# Fitting a helical minibinder to a Sel1 repeat protein

Exposed aromatic and aliphatic side chains sit among charged ones on this surface of a Sel1 repeat family protein from Bacteroidales. A binder must cover the oily groups while leaving the charges with a partner or access to water. All structures and outcomes here are computed predictions, not measurements.

Target sequence: MSKLSEQINHYKEIIESDEPFSMKDEAWYMMGQAYRQLADFKKAFTCFKKAAGLNYSEAFAMVGDAYLDAQGVKKNPAKARLWYKKGADMGEITATLKLADCYKRGIGGLVDYSKAMEQYLHLAERTGRFWDKYADSIGRALYEIGNMYLNGLGVPVDLKKAARYFKLAAKKGNPDAENVLNSERFKDFTR

Starting 85-residue binder: MSRDEEYEEAFDEIMRTVSELKEKFRNGEISYREFAEKVFEMKKDVSESAESPEDKSFAHVVTAELRAFLREVAELAVLRRREKR

A model of the two together, with the target as the first chain:
Amino acid sequence: MSKLSEQINHYKEIIESDEPFSMKDEAWYMMGQAYRQLADFKKAFTCFKKAAGLNYSEAFAMVGDAYLDAQGVKKNPAKARLWYKKGADMGEITATLKLADCYKRGIGGLVDYSKAMEQYLHLAERTGRFWDKYADSIGRALYEIGNMYLNGLGVPVDLKKAARYFKLAAKKGNPDAENVLNSERFKDFTR
Amino acid sequence: MSRDEEYEEAFDEIMRTVSELKEKFRNGEISYREFAEKVFEMKKDVSESAESPEDKSFAHVVTAELRAFLREVAELAVLRRREKR
């Protein structure tokens, strides 16, 4: 029996258990991840929807991704945006980032740079050590804010602000920000 | 006190509380079920008190950390049942 099959059986046992205080929400989510690795996207989608129904906040972005990428369900970017918004409204970090991307790129609806900036800033303003686990997502939000100031998306072009946000993103390890800061365009801002 | 400083203080207090509960479990003072019940209540309290978007992101982070404690202590409980055999 494969490791993924053993994992699925384990999570099924948790889900079917009568034990109080079991982590059924996480079990559905982890089983969805296992089915996705097996490329059983219909079962993965069902599992993520069940986890989201139990308010497992990470599951909302997975359902959104399924609609965006047609994984186990017909492609529907409008539903993807709605699911990302549900996760973002629950405070889930990945869903917030994906919702911001939807507003910036017009995925599942109209471009809205003001709403994109709002969502990116929500992440960018998370400082302190207990946010360290989310440094990649926060760094990406900082990079996107820098990009918006660089290109005048919803704000006037401001190379000084762009450089500042790129520096913050680079401190979080964001490689795109590091590349931009090393370019000829920004060499005077990095000294 | 800033909002972020309040979150950091609250987070540290929550982590101290769950660490103390874990130690009580390790010492045999409480059962796994008692540990899990208390941690589920902590998750519920943090989620229900979250009103602002910032509070909800804080609650999300706290909930993730509390789940990690539940997984760890559940594993310890299984190992203790095996060691008694």

The binder's first helix lies by target F130, its second meets target P20 and F21, and its third runs from target H122 to M23 and E26. Each trial makes replacements in the binder and is compared with the reference, the best design so far. Target residues are always identified as such.

## Trial 1: E8→F/R71→W

E8 only grazes target residues 128–130, while R71 forms a salt bridge with target E26. The replacements render the binder less sticky in the prediction and are dropped. F8 packs against target R129 and F130, and W71 reaches target Y11, I14 and M23 and hydrogen-bonds to E26. The added packing may not repay the lost charge pair, though either replacement could be responsible.

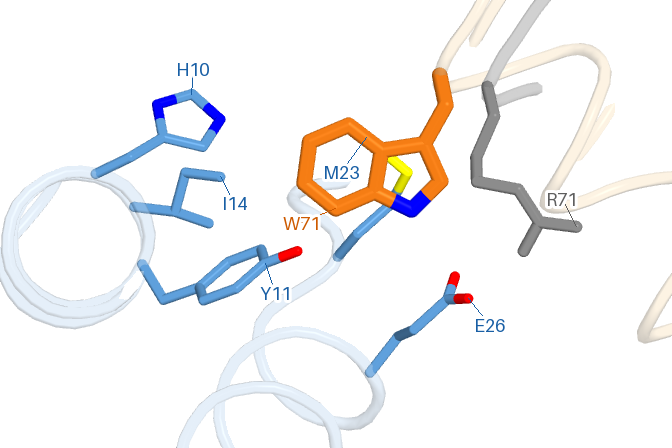
R71→W beside target Y11, I14, M23 and E26, with the old side chain gray, the new one orange and target residues blue. These views use one predicted model apiece and draw its polar contacts as dashes; the text counts only contacts that most of the models share.

## Trial 2: S57→L

S57 hydrogen-bonds to target H122 and the G91 backbone, and touches target W131. Leucine is predicted to make a superior binder, which becomes the reference. L57 gives up the hydrogen bonds but packs against target G91, H122, L123, R126 and W131. It probably fills a largely nonpolar hollow that serine leaves partly empty.

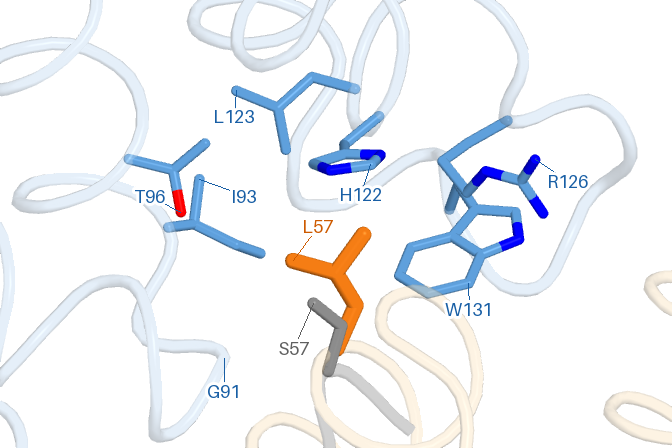
S57→L among target G91, H122, L123, R126 and W131.

## Trial 3: F11→M

F11 rests against target F130. For predicted binding, methionine is neutral, and F11 stays. M11 covers the same target ring, suggesting that this contact does not require an aromatic partner.

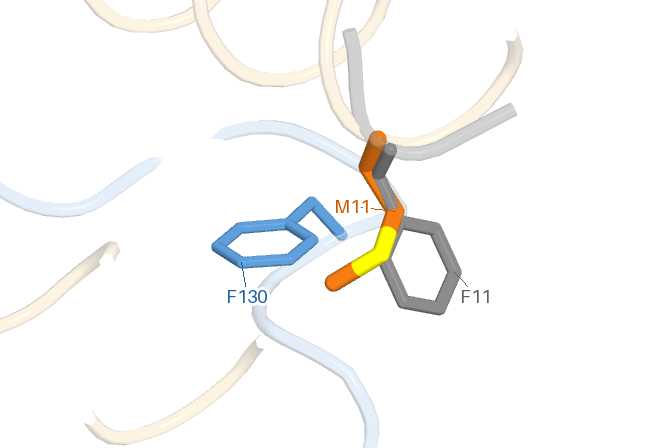
F11→M beside target F130.

## Trial 4: E37→F/P53→E

E37 lies against target F21, and P53 against target H122. With these replacements, the modelled complex appears less stable, so neither is kept. Both new residues retain the old partners, while binder F40 loses touch with target M23 and binder D4 loses its hydrogen bond to target W131. These shifts may matter, but cannot be assigned to either replacement.

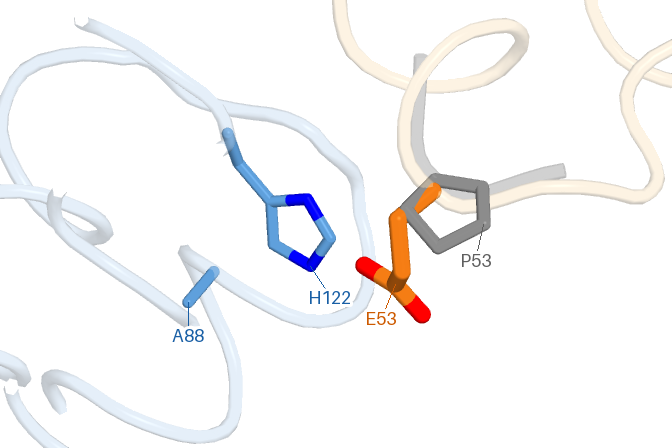
P53→E near target A88 and H122.

## Trial 5: D4→N/F11→E

D4 forms a salt bridge with target R126 and hydrogen-bonds to target W131 and the T127 backbone; F11 contacts target F130. The pair leaves predicted stickiness about the same and is set aside. N4 instead bonds to the backbone of target E125. E11 lies along target residues 128–130 and bonds to the R129 backbone, while binder I14 and M15 move onto target F130, perhaps compensating for the missing ring.

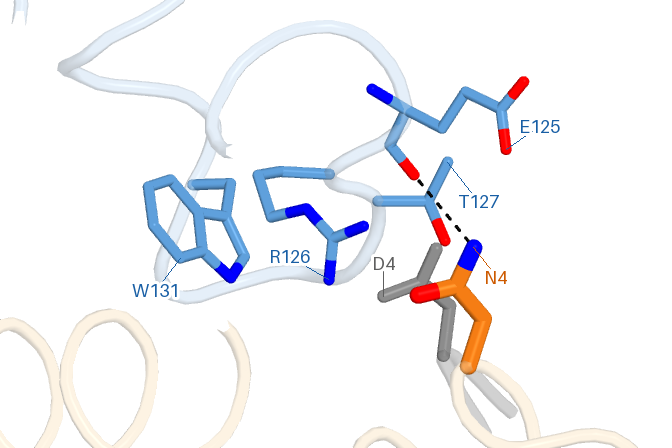
D4→N near target E125, R126, T127 and W131.

## Trial 6: D4→N/E37→K

D4 again starts out paired with target R126, and E37 rests on target F21. The variant is predicted to be on par with the reference, which stands. N4 hydrogen-bonds to target T127, and K37 still touches target F21. The D4 salt bridge seems dispensable, having now been removed twice without evident cost.

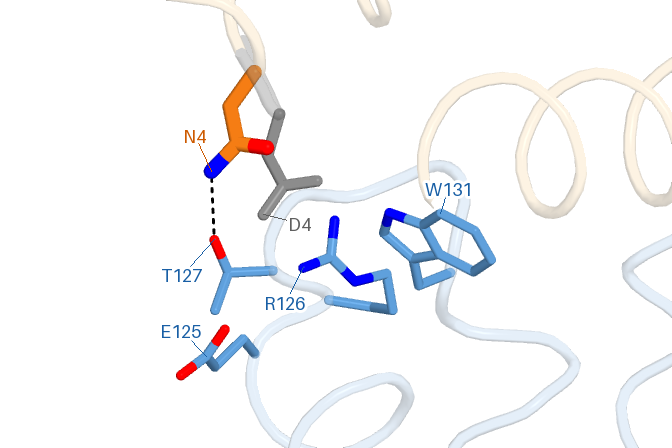
D4→N with target R126, T127 and W131.

## Trial 7: R33→L/E37→K

R33 contacts target P20, next to where E37 meets target F21. The combination is neutral for computed binding and is not adopted. L33 and K37 keep those partners. Both contacts probably depend on the hydrocarbon part of the side chain more than on its charge.

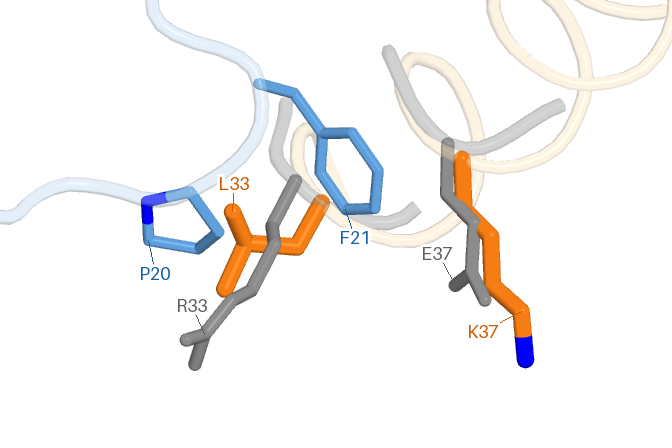
R33→L/E37→K beside target P20 and F21.

## Trial 8: R67→G/L70→Y

R67 makes salt bridges with target E26 and E58 and hydrogen-bonds to target Y56; L70 packs against target M23. Carrying both replacements, the complex is predicted to be less stable, and the reference is retained. Y70 still meets target M23, but G67 makes almost no contact. Losing the arginine's network is the likelier cause, and glycine may also loosen the helix, although neither replacement is tested alone.

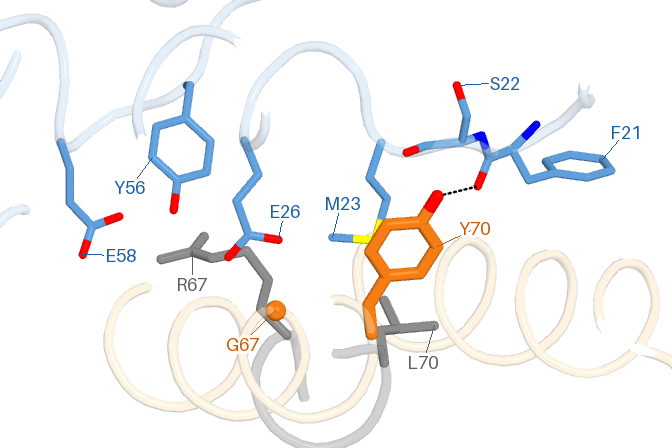
R67→G/L70→Y near target M23, E26, Y56 and E58.

## Trial 9: E37→D/R71→S

E37 touches target F21, and R71 pairs with target E26. Shortening both renders the binder less sticky in the model, so the variant is discarded. D37 keeps its contact, but S71 scarcely reaches the target, and binder R67 also loses its bridge to target E26. As in trial 1, removing R71 accompanies a setback, suggesting that this glutamate favors a positive partner.

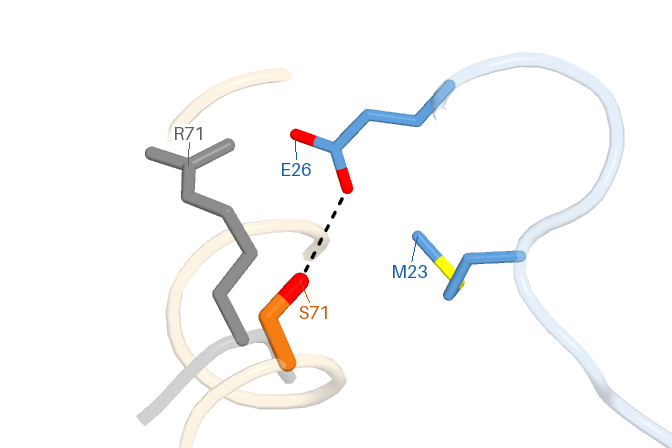
R71→S near target M23 and E26.

## Trial 10: F11→Y

F11 packs against target F130. With tyrosine, expected binding matches the reference, and phenylalanine remains. Binder Y11 makes the same contact, and its hydroxyl apparently finds no partner on the target.

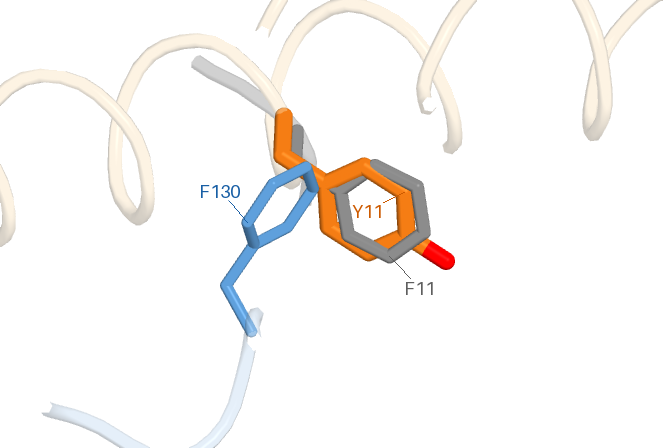
F11→Y against target F130.

## Trial 11: R33→S

R33 lies against target P20. Serine is predicted to be neutral for binding and is not carried forward. S33 loses that contact and only brushes target F21, implying that position 33 contributes little.

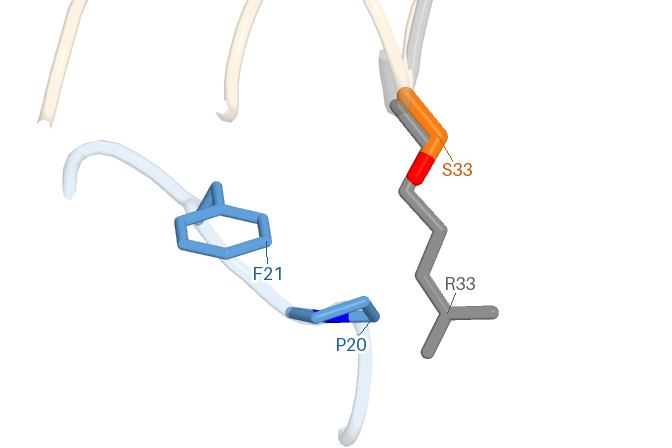
R33→S near target P20 and F21.

## Trial 12: E37→K/P53→Q

E37 contacts target F21, and P53 contacts target H122. The computed complex appears more stable with this pair, and both replacements enter the reference. The old contacts persist, and Q53 adds a hydrogen bond to the backbone of target A88. Glutamine's amide can donate such a bond, whereas proline and the glutamate of trial 4 cannot. Since K37 has appeared in two neutral variants, Q53 is the likelier contributor, though it is not isolated.

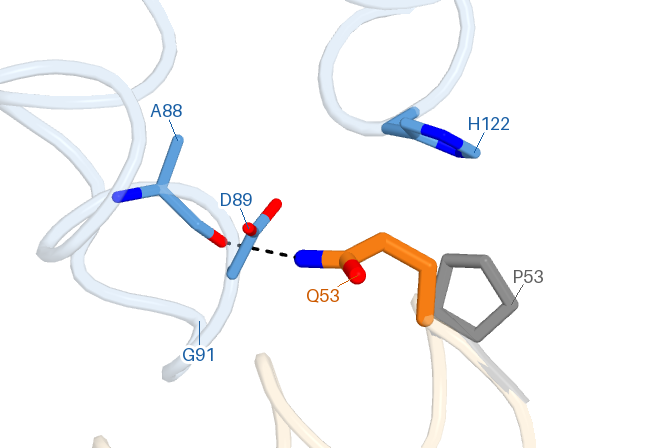
P53→Q beside target A88 and H122.

## Trial 13: D4→W/K37→M

D4 interacts with target R126, T127 and W131, while K37 rests on target F21. The variant is predicted to be inferior to the reference and is dropped. M37 keeps its partner, W4 engages only target T127, and binder L57 loses contact with target L123. Because asparagine is tolerated at position 4, tryptophan's bulk is a more plausible cause than the missing charge, but M37 may share the blame.

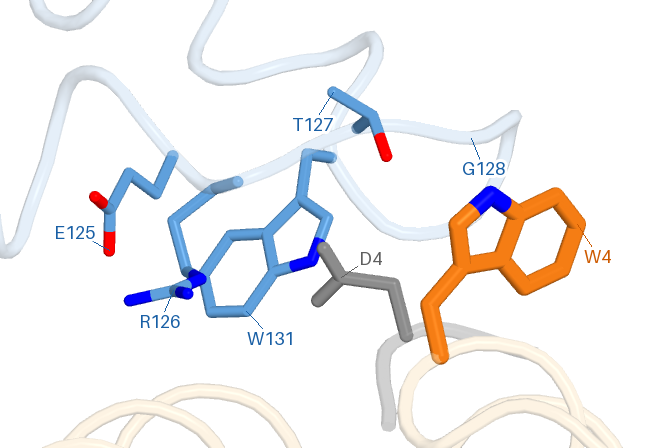
D4→W near target R126, T127 and W131.

## Trial 14: R33→M/L70→F

In the current reference, R33 touches target P20 and F21 and forms a salt bridge with target E19; L70 meets target M23. The replacements are neutral for predicted binding, and neither is kept. M33 retains only target P20, and F70 stays on target M23. Position 70 seems to accept a ring, which further implicates G67 in trial 8.

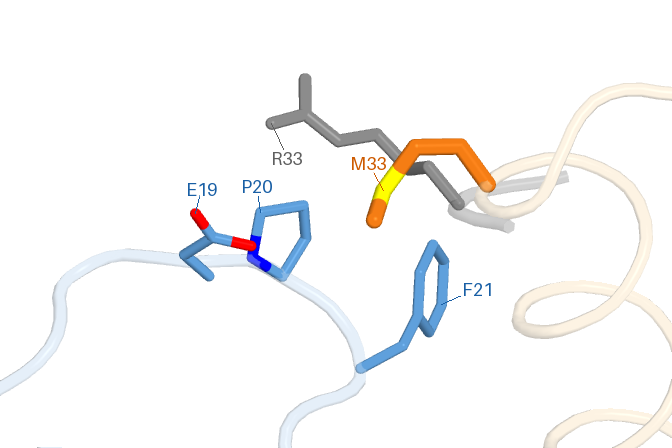
R33→M near target E19, P20 and F21.

## Trial 15: D4→N/L57→N

D4 holds its polar contacts around target R126, and L57 packs against target G91, H122, L123 and W131. With asparagine at both positions, the modelled complex appears less stable, so the reference stands. N4 hardly meets the target. N57 bonds to the target G91 backbone, as serine did, and touches W131, but leaves target H122 and L123. Given the earlier tolerance of N4, lost nonpolar packing at position 57 is the probable cause.

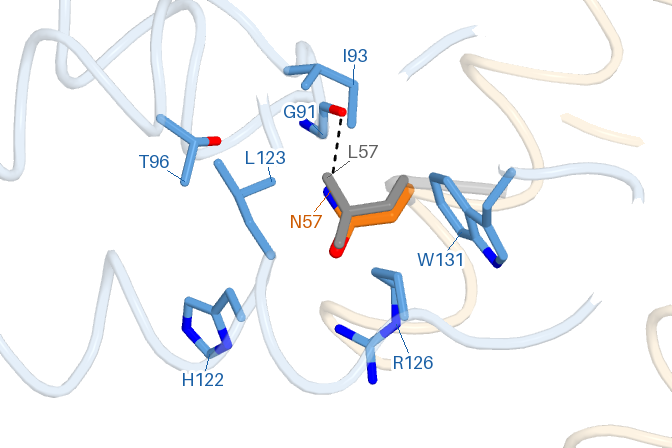
L57→N among target G91, H122, L123 and W131.

## Trial 16: Y7→F

Y7 packs against target W131. Removing its hydroxyl leaves the binder no more or less sticky in the prediction, and tyrosine stays. F7 preserves the contact, so the ring is probably what matters.

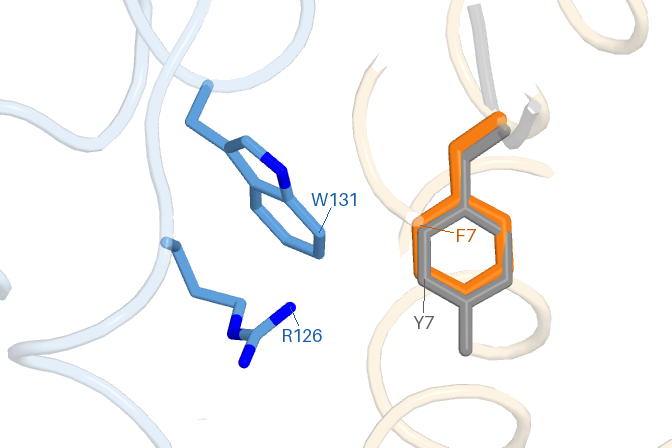
Y7→F beside target R126 and W131.

## Trial 17: E8→M/L57→M

E8 now forms a salt bridge with target R129, bonds to its backbone and touches target F130; L57 occupies the hollow by target W131. The variant's predicted binding is on par with the reference, and it is not adopted. M8 trades polar bonds for packing on the same residues. M57 keeps leucine's partners and adds target R126, consistent with a preference for nonpolar bulk here.

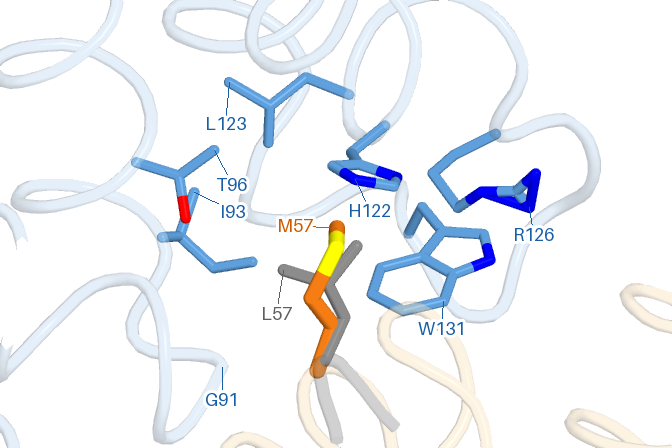
L57→M among target G91, H122, L123, R126 and W131.

## Trial 18: Y7→F/H60→D

Y7 touches target W131, while H60 hydrogen-bonds to target S57 and packs against target E58, G91, E92 and I93. The pair is predicted to be beneficial for binding and becomes the reference. F7 keeps its contact and is neutral alone, which points to D60 or to the combination. D60 retains the bond to target S57 and the packing on G91 and E92, but brings negative charge near target E58 and E92. The contacts do not explain the gain.

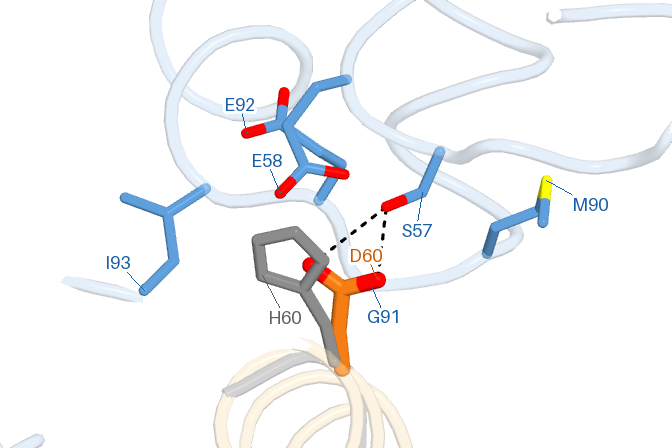
H60→D near target S57, E58, G91 and E92.

## The final design

The best design overall carries Y7→F/E37→K/P53→Q/S57→L/H60→D. It is predicted to bind far better than the starting design, and its interface is modelled with confidence.

Final sequence: MSRDEEFEEAFDEIMRTVSELKEKFRNGEISYREFAKKVFEMKKDVSESAESQEDKLFADVVTAELRAFLREVAELAVLRRREKR

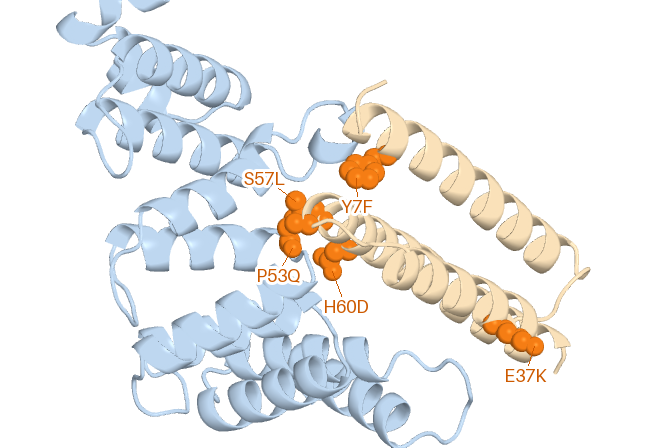
The final complex, with the target pale blue, the binder pale orange and side chains that differ from the start shown as orange spheres.

## What this target wants

The predictions favor leucine or methionine at binder position 57, filling the hollow lined by target G91, H122, L123 and W131. Nearby, they favor glutamine at 53, able to bond to the target A88 backbone, in a design that also has lysine at 37. Aspartate at 60 is favored alongside F7, for unclear reasons. Arginines at 67 and 71 appear worth keeping opposite target E26 and E58, although the evidence comes from paired replacements.

Binder F58, V61 and V62 cover target F130, and binder E65 pairs with target K133, but these positions are untested. Positions 11 and 33 tolerate varied side chains, position 7 takes either tyrosine or phenylalanine, and position 70 takes leucine or phenylalanine.

The predictions disfavor small polar residues at 57 and the loss of either arginine, and less certainly tryptophan at 4 or glutamate at 53. Added aromatic bulk brings no predicted gain in these trials; the clearest benefit comes from fitting an aliphatic side chain into an existing hollow.